Side-chain changes in a minibinder against a lipoyl-binding domain protein

The binder covered a surface of strands and loops on its target, a lipoyl-binding domain-containing protein from Chloroflexota, where proline, leucine and methionine lay among charged residues. All structures and binding effects described here were computed, and experiments would be needed to confirm them.

Target sequence: MKYIITVEGETFEIEVGRGGRVWVNRRPLNVDFQGVDGLPQYSLLVDHRSYEAHIEQAEGEEWRMVVAGRPYRARLQQRRRRPQPDAARSRLPATEEVRAPLPGLLVAVPVVVGQRVVQGEVVAVLESMKMNLELRAPRDGVVQALHRSPGAEVDQGEILAVIGPDECESESTPTRNEA

Starting binder, 94 residues: GYFFDGDYYIYYDFRLRVRDDDGDDDYLDVYMYFYRRSWVVSVDGVRSEDEIRRLGRDYAYLLRADDDYSVLIRRYYDEDDDEIRYRVIYRFRQ

Here is the predicted structure of the unmutated complex.
């Protein structure tokens, strides 16, 4: 079976065969796809990578998906000639917050405001019920703010750090607002 | 967190440090987000079914969720460590 699916302005031709064979734009993929009973949750294995997804039909032919914590909108369309839209897939916010995923004790903050960090670098360590959680920078950038100090008890969702671009050291940034 | 299509999505990406039976540190990659009144927690690198159960109970407690949570388990071979590992997806109802 062939399908035309548009995801965030990008169009894909999908063919589904027997035995879990899938073609995306005529490129074959081996997919192991398993649902979580009674839930719109699914686990996908593609080339030794695991993805988790929620997939629900919205209004009409629109579908809403959350894949690895990121939301997408998709439209299932009839199979006909479709123009290929321009791809604009990598849009990161200018700043991102590091929040406590669970309540706990903030035991370390191994960074300071103004420090450059890379994605995945530990910016806070939280202890929740004997579990040590290493909270990582969600992007490359600079630590723009630290809201709590080691020794503080924090609630779930509390902002601990803000990571953003380095506007003070950007070459041609005409930003005058260093308030 | 962020807004997408009128909904607010809270997500977290962190590493969980655990100690195995030999006393060595082990690390699990965790993705966690809230969707339609449930916490979805994906944990990668789990080494045993007992660890799967312990993590599930600890998360249910910390998230103030029902102990009746769903679990999807995917078993794989880690070539770098020459070990069987698990990717686990929990769903905890709020």
């Amino acid at each position: 079976m062939k399908y035309i699916i548009t995801v965030e302005g990008e169009t894909f031709e999908i063919e589904v065969g027997r035995g879990g064979r899938v073609w995306v734009n005529r490129r074959p993929l081996n997919v192991d796809f398993q649902g979580v009973d009674g839930l719109p949750q699914y686990s996908l294995l593609v080339d030794h990578r695991s993805y988790e997804a929620h997939i629900e039909q919205a209004e009409g032919e629109e579908w809403r998906m959350v894949v690895a914590g990121r939301p997408y909108r998709a439209r299932l369309q009839q199979r006909r000639r479709r123009p290929q839209p321009d791809a604009a897939r990598s849009r990161l916010p200018a700043t991102e917050e590091v929040r406590a995923p669970l309540p706990g004790l903030l035991v370390a903050v191994p960074v300071v405001v103004g420090q450059r960090v890379v994605q995945g670098e530990v910016v806070a360590v939280l202890e929740s019920m004997k579990m040590n959680l290493e909270l990582r920078a969600p992007r490359d950038g600079v630590v723009q703010a630290l809201h709590r100090s080691p020794g503080a008890e924090v609630d779930q969702g509390e902002i601990l750090a803000v990571i953003g671009p380095d506007e003070c050291e950007s070459e041609s940034t005409p930003t005058r607002n260093e308030a | 967190g962020y807004f997408f299509d009128g909904d607010y999505y809270i997500y977290y990406d962190f590493r969980l440090r655990v100690r195995d039976d030999d006393g060595d540190d082990d690390y699990l990659d965790v993705y966690m987000y809230f969707y339609r009144r449930s916490w979805v927690v994906s944990v990668d690198g789990v080494r045993s079914e007992d660890e799967i159960r312990r993590l599930g109970r600890d998360y249910a407690y910390l998230l103030r969720a029902d102990d009746d949570y769903s679990v999807l388990i995917r078993r794989y071979y880690d070539e770098d460590d020459d070990e069987i590992r698990y990717r686990v997806i929990y769903r905890f109802r709020q």

In the starting model, the binder's third strand paired with the target backbone at N132 and E134, and its helix rested against target L102 and M129. Each variant was made from the reference, the best design up to that point, and compared with it. Changes were carried forward only when the variant ranked better. All changed positions belong to the binder.

Variant 1. Changing Y to F at position 9, D to S at position 13 and L to D at position 62 gave a large predicted loss. The complex could no longer be modelled reliably. Binder Y9 had made no lasting contact, but D13 had formed a salt bridge with target R136, and L62, in the helix, had packed against target L102, S128 and M129. Removing an ion pair and placing a carboxylate on a largely nonpolar patch were both plausible causes.

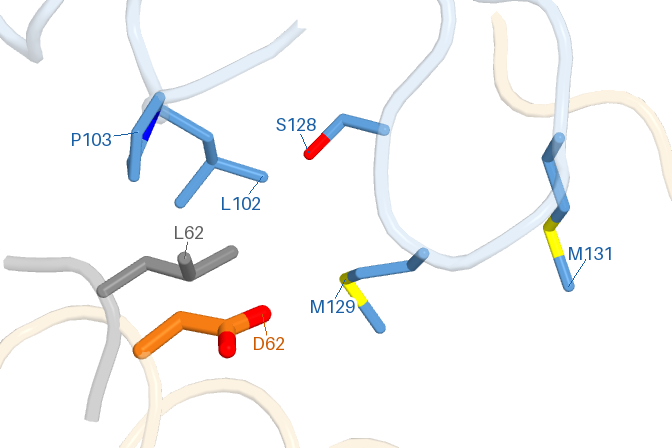
L to D at position 62 is shown near target L102, P103, S128, M129 and M131, with the old side chain gray, the new one orange and the target blue. Only one of the repeated predictions is pictured each time, with dashes for its possible hydrogen bonds; some don't hold up in repeat predictions, and the text doesn't count them.

Variant 2. With I to V at position 84, the rank was essentially unchanged. Neither side chain on this seventh-strand position held a contact with the target. Additions elsewhere, including a backbone hydrogen bond from binder F14 to target R136, brought no evident benefit.

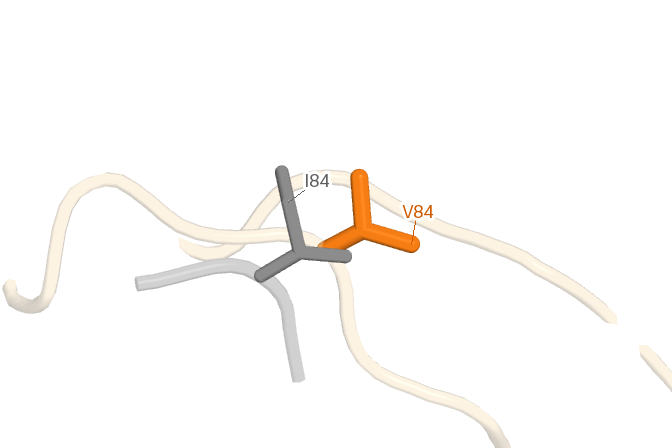
I to V at position 84 is shown, with no target residue close enough to draw.

Variant 3. A change of Y to F at position 59 ranked better and was carried forward. Both rings packed from the helix onto target L102, and dropping the hydroxyl probably suited that nonpolar neighbor. Binder I10 also gained packing on target R99, and binder Y12 a hydrogen bond to target Q156.

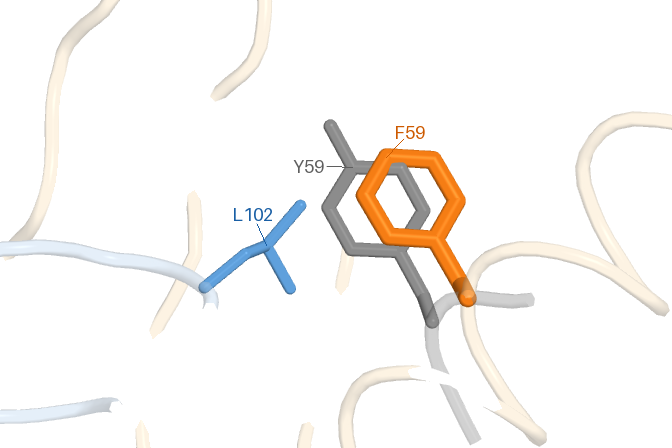
Y to F at position 59 is shown beside target L102.

Variant 4. The modelled interaction got weaker with Y to W at position 12 and I to N at position 89. Binder Y12 had lain across target R99, A100 and P101. Tryptophan still covered A100 and P101 and hydrogen-bonded to the target backbone, but gave up the R99 packing and the bond to Q156. On the seventh strand, binder I89 had packed on target V36, whereas asparagine only grazed target S43 and E52. Either change could have been responsible.

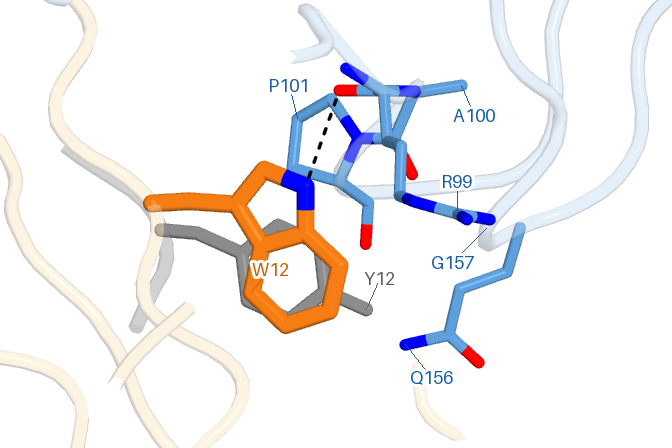
Y to W at position 12 is shown with target R99, A100, P101, Q156 and G157.

Variant 5. Together, D to E at position 29 and F to E at position 34 produced a predicted gain, and both entered the reference. On the fourth strand, binder D29 had only just reached target R136 in the preceding model, while the longer glutamate formed a salt bridge. Position 34 had no stable contact before or after. Binder F4 and Y35 also gained packing on target R73 and E56, respectively, so the benefit could not be assigned to the bridge alone.

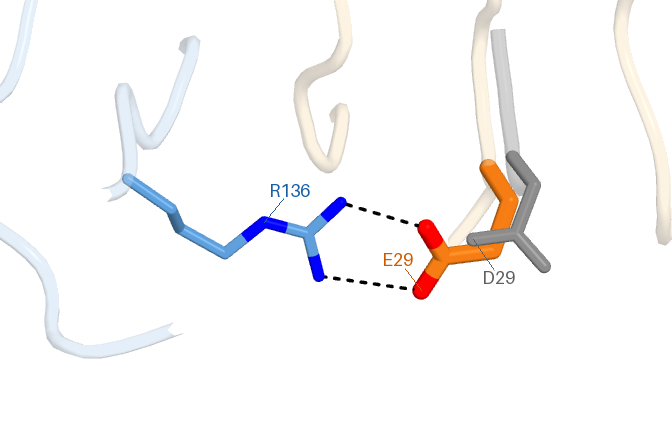
D to E at position 29 is shown beside target R136.

Variant 6. The pairing of F to Y at position 4 with D to G at position 58 was computed to be unfavorable. On the first strand, tyrosine kept the contact with target R73 but lost that with target R64, and neighboring binder F3 lost its backbone pairing with target R91. In the helix, glycine all but gave up the packing of binder D58 on target M129. Glycine also tends to destabilize helices, which may have contributed.

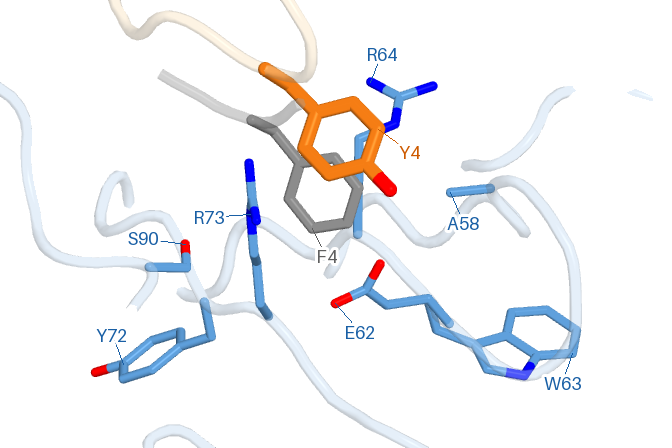
F to Y at position 4 is shown near target residues including R64, Y72 and R73.

Variant 7. A design with L to Y at position 16 and R to D at position 91 ranked worse. Position 16, on the third strand, still packed on target M131 and L133, and position 91 still touched target L39, so the direct contacts did not explain the result. Elsewhere, binder L62 lost target S128, and the binder's N-terminus lost backbone hydrogen bonds.

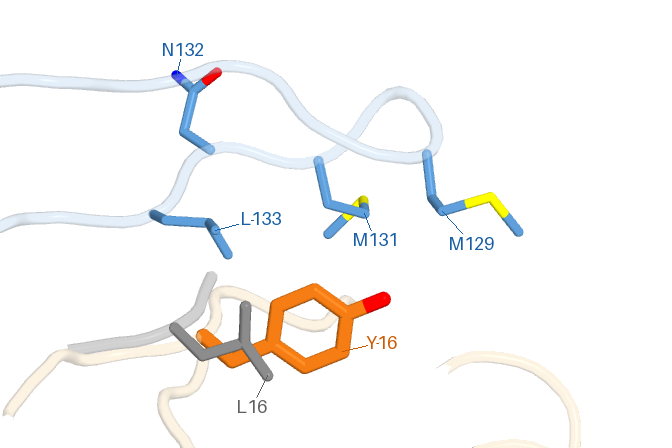
L to Y at position 16 is shown with target M129, M131, N132 and L133.

Variant 8. Combining R to D at position 15, Y to N at position 31 and R to M at position 91 was expected to hurt. Position 15 kept its backbone pairing with target E134, but the salt bridge to that residue became a like-charge approach, possibly outweighing a new bridge to target R136. Binder Y31 had packed on target A68, whereas asparagine only brushed target E52. Binder M91 retained target L39 and added target Q41.

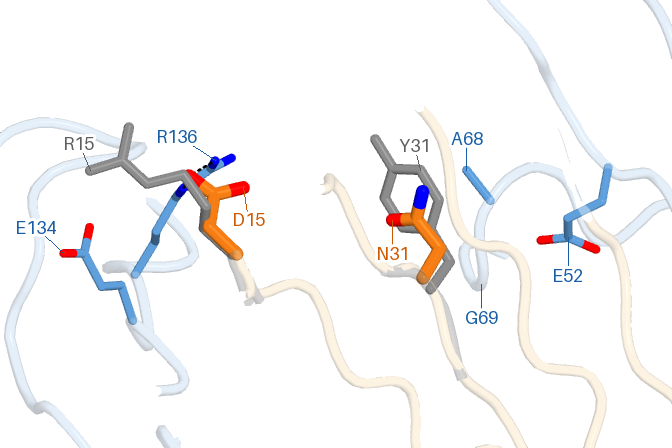
R to D at position 15 and Y to N at position 31 are shown with target E52, A68, G69, E134 and R136.

Variant 9. The changes Y to W at position 8, Y to I at position 12 and R to E at position 15 ranked far worse. No dependable binding arrangement emerged, so new contacts could not be assessed. Binder Y8 had been marginal to the interface. The likelier causes were removing the ring that covered target R99 to P101 and again placing an acid opposite target E134.

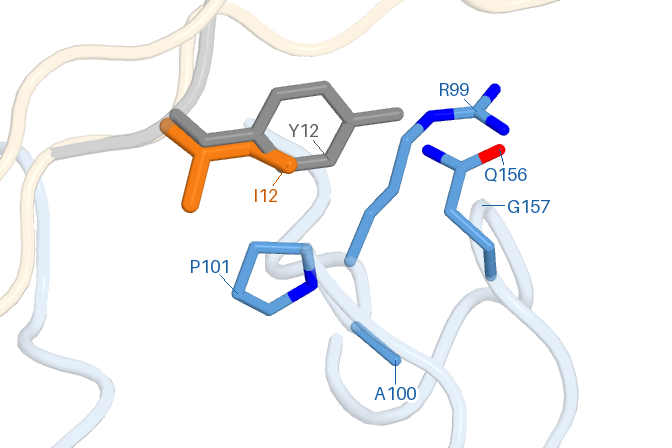
Y to I at position 12 is shown near target R99, P101 and Q156, with the variant laid onto the earlier design's pose.

Variant 10. Changing R to K at position 64 made no appreciable difference to the rank. This loop position kept its positive charge and did not engage the target in either form.

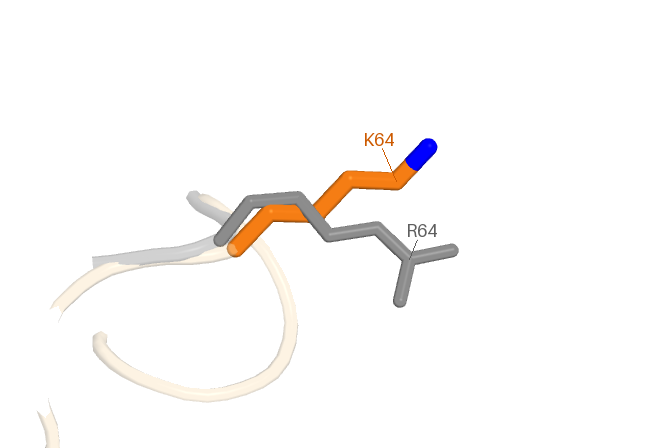
R to K at position 64 is shown, with no target residue within drawing range.

Variant 11. The pair D to G at position 5 and R to F at position 74 was computed to be roughly neutral. Binder D5, in a loop, had formed a salt bridge with target R73. Binder R74, on the sixth strand, had bridged to target D32 and hydrogen-bonded to target S43. These polar contacts disappeared, leaving phenylalanine on target L45, which suggested that they had contributed little on balance.

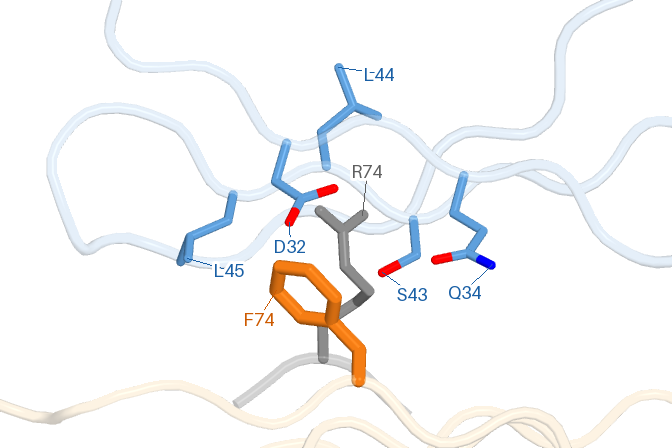
R to F at position 74 is shown with target D32, Q34, S43, L44 and L45.

Variant 12. A set of Y to R at position 2, L to P at position 16 and E to R at position 29 brought a large predicted loss. The binder's placement became uncertain. Binder Y2 had packed on target V66 and P71, L16 on target M131 and L133, and E29 had paired with target R136. Proline could have distorted the strand that paired with the target, and arginine at 29 could have repelled R136, but these effects were not separated.

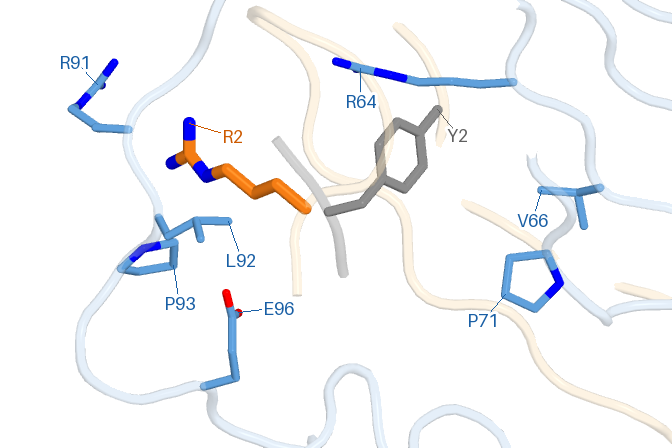
Y to R at position 2 is shown near target residues including R64, V66 and P71.

Variant 13. With E to D at position 29 and V to L at position 43, the design ranked about level with the reference. Aspartate formed the salt bridge to target R136 this time, suggesting that either acid could serve. Position 43, on the fifth strand, remained out of contact. Binder R15 lost its bridge to target E134 without an overall penalty.

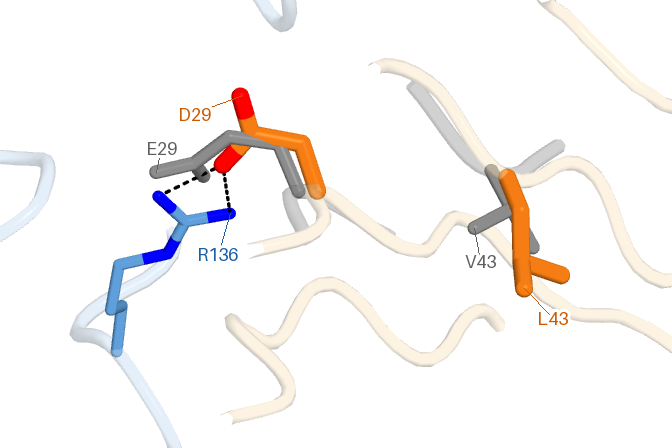
E to D at position 29 and V to L at position 43 are shown, with target R136.

Variant 14. Changing I to A at position 10 and V to M at position 18 left the modelled interaction about as strong as before. Alanine lost the loop's contact with target R99, while methionine packed on target M131 as valine had. Binder M32 gained target L102, which may have offset the loss.

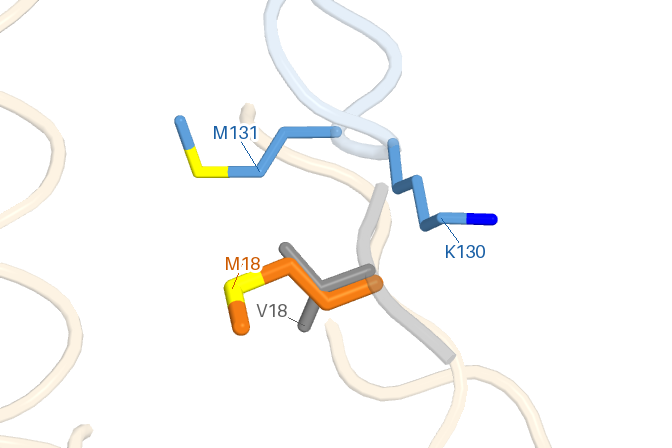
V to M at position 18 is shown with target K130 and M131.

Variant 15. The combination of F to L at position 14 and R to Y at position 17 was computed to be unfavorable. Binder F14 had spanned target P101, L133 and L135, and the smaller leucine no longer reached L133. Tyrosine kept the backbone pairing with target N132 and added packing and a hydrogen bond at target E134. Poorer filling of the nonpolar patch was a plausible cause, although binder Y12 also lost its bond to target Q156.

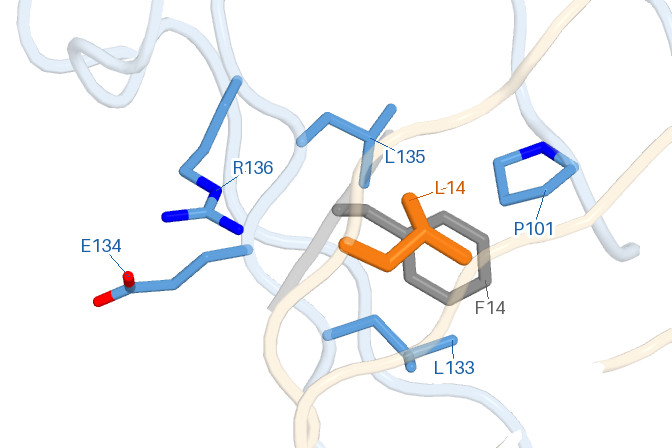
F to L at position 14 is shown with target P101, L133, E134, L135 and R136.

Variant 16. Making L to M at position 16, R to D at position 53 and Y to R at position 61 gave no clear predicted gain or loss. Methionine, flexible and nonpolar, preserved the packing on target M131 and L133. In the helix, position 53 stayed clear of the target, and arginine at 61 lay against target M129 as the ring had.

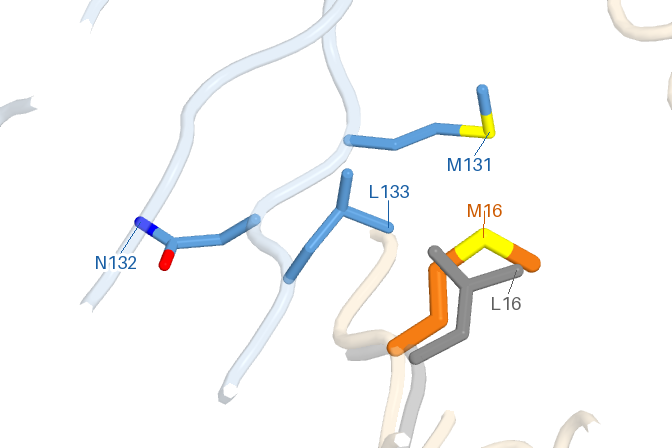
L to M at position 16 is shown with target M131, N132 and L133.

Variant 17. A design carrying D to R at position 24, D to N at position 58 and R to Y at position 74 ranked better and became the reference. Position 24, on the fourth strand, made no persistent contact in either form. Binder N58 kept target M129 and added M131, and a neutral amide may have suited these methionines better than a charge. Binder Y74 retained none of the arginine's contacts around target D32 and S43, while binder Y31 moved from target A68 to V66. No single change could be credited.

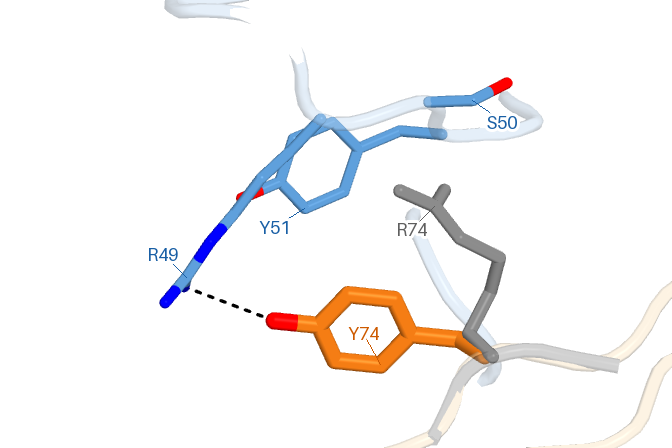
R to Y at position 74 is shown near target R49, S50 and Y51, with the old binder laid onto the new pose.

Variant 18. With M to S at position 32 and Y to F at position 33, the modelled interaction got much weaker. On the fourth strand, binder M32 had packed on target P101, and Y33 had both packed on and hydrogen-bonded to target H54. Neither replacement held a contact, and binder Y31 and Y35 lost target V66 and L39, respectively. The shorter side chain, the missing hydroxyl or both may have loosened this strand's hold.

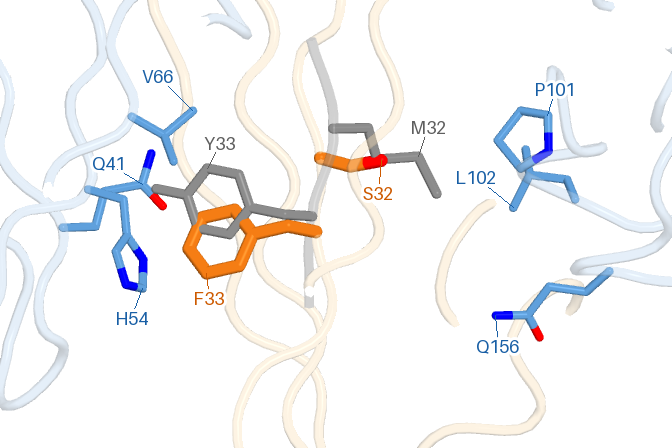
M to S at position 32 and Y to F at position 33 are shown near target residues including H54, V66 and P101.

The best design overall was variant 17, which included the changes from variants 3 and 5. It ranked far better than the start, and its interface was predicted with confidence.

Final binder: GYFFDGDYYIYYDFRLRVRDDDGRDDYLEVYMYEYRRSWVVSVDGVRSEDEIRRLGRNFAYLLRADDDYSVLIYRYYDEDDDEIRYRVIYRFRQ

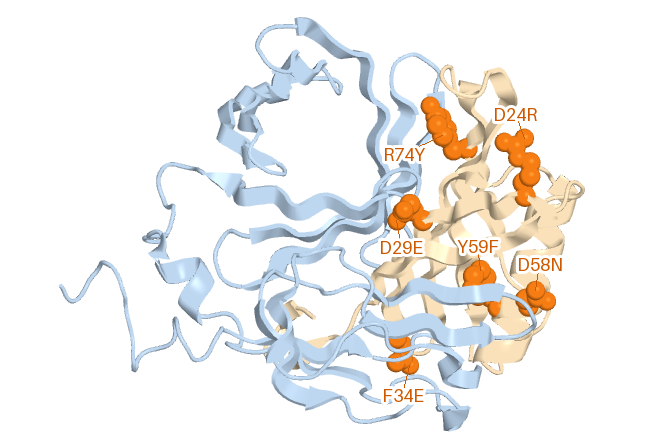
The whole final complex is shown with the target pale blue, the binder pale orange and side chains that differ from the start as orange spheres.

The predictions favored a binder strand paired through positions 15 and 17 with target E134 and N132, flanked by nonpolar packing. That packing came from binder F14 on target P101, L133 and L135, leucine or methionine at 16 on target M131 and L133, and binder M32 on target P101. In the helix, binder F59, L62 and L63 covered target L102, with N58 beside the target's methionines. Phenylalanine at 59 was the only gain traced to a single change.

Among polar contacts, the preferred designs had tyrosines at binder 12 and 33, hydrogen-bonded to target Q156 and H54, acids at 13 and 29 facing target R136, and arginine at 15 near target E134. The salt bridges from binder 5 and 74 appeared dispensable. Although these were tested only in combinations, the predictions argued for avoiding acids at 15 or 62, arginine at 29, proline in the paired strand, smaller side chains at 14 or 32, and replacement of the tyrosines at 12 and 33.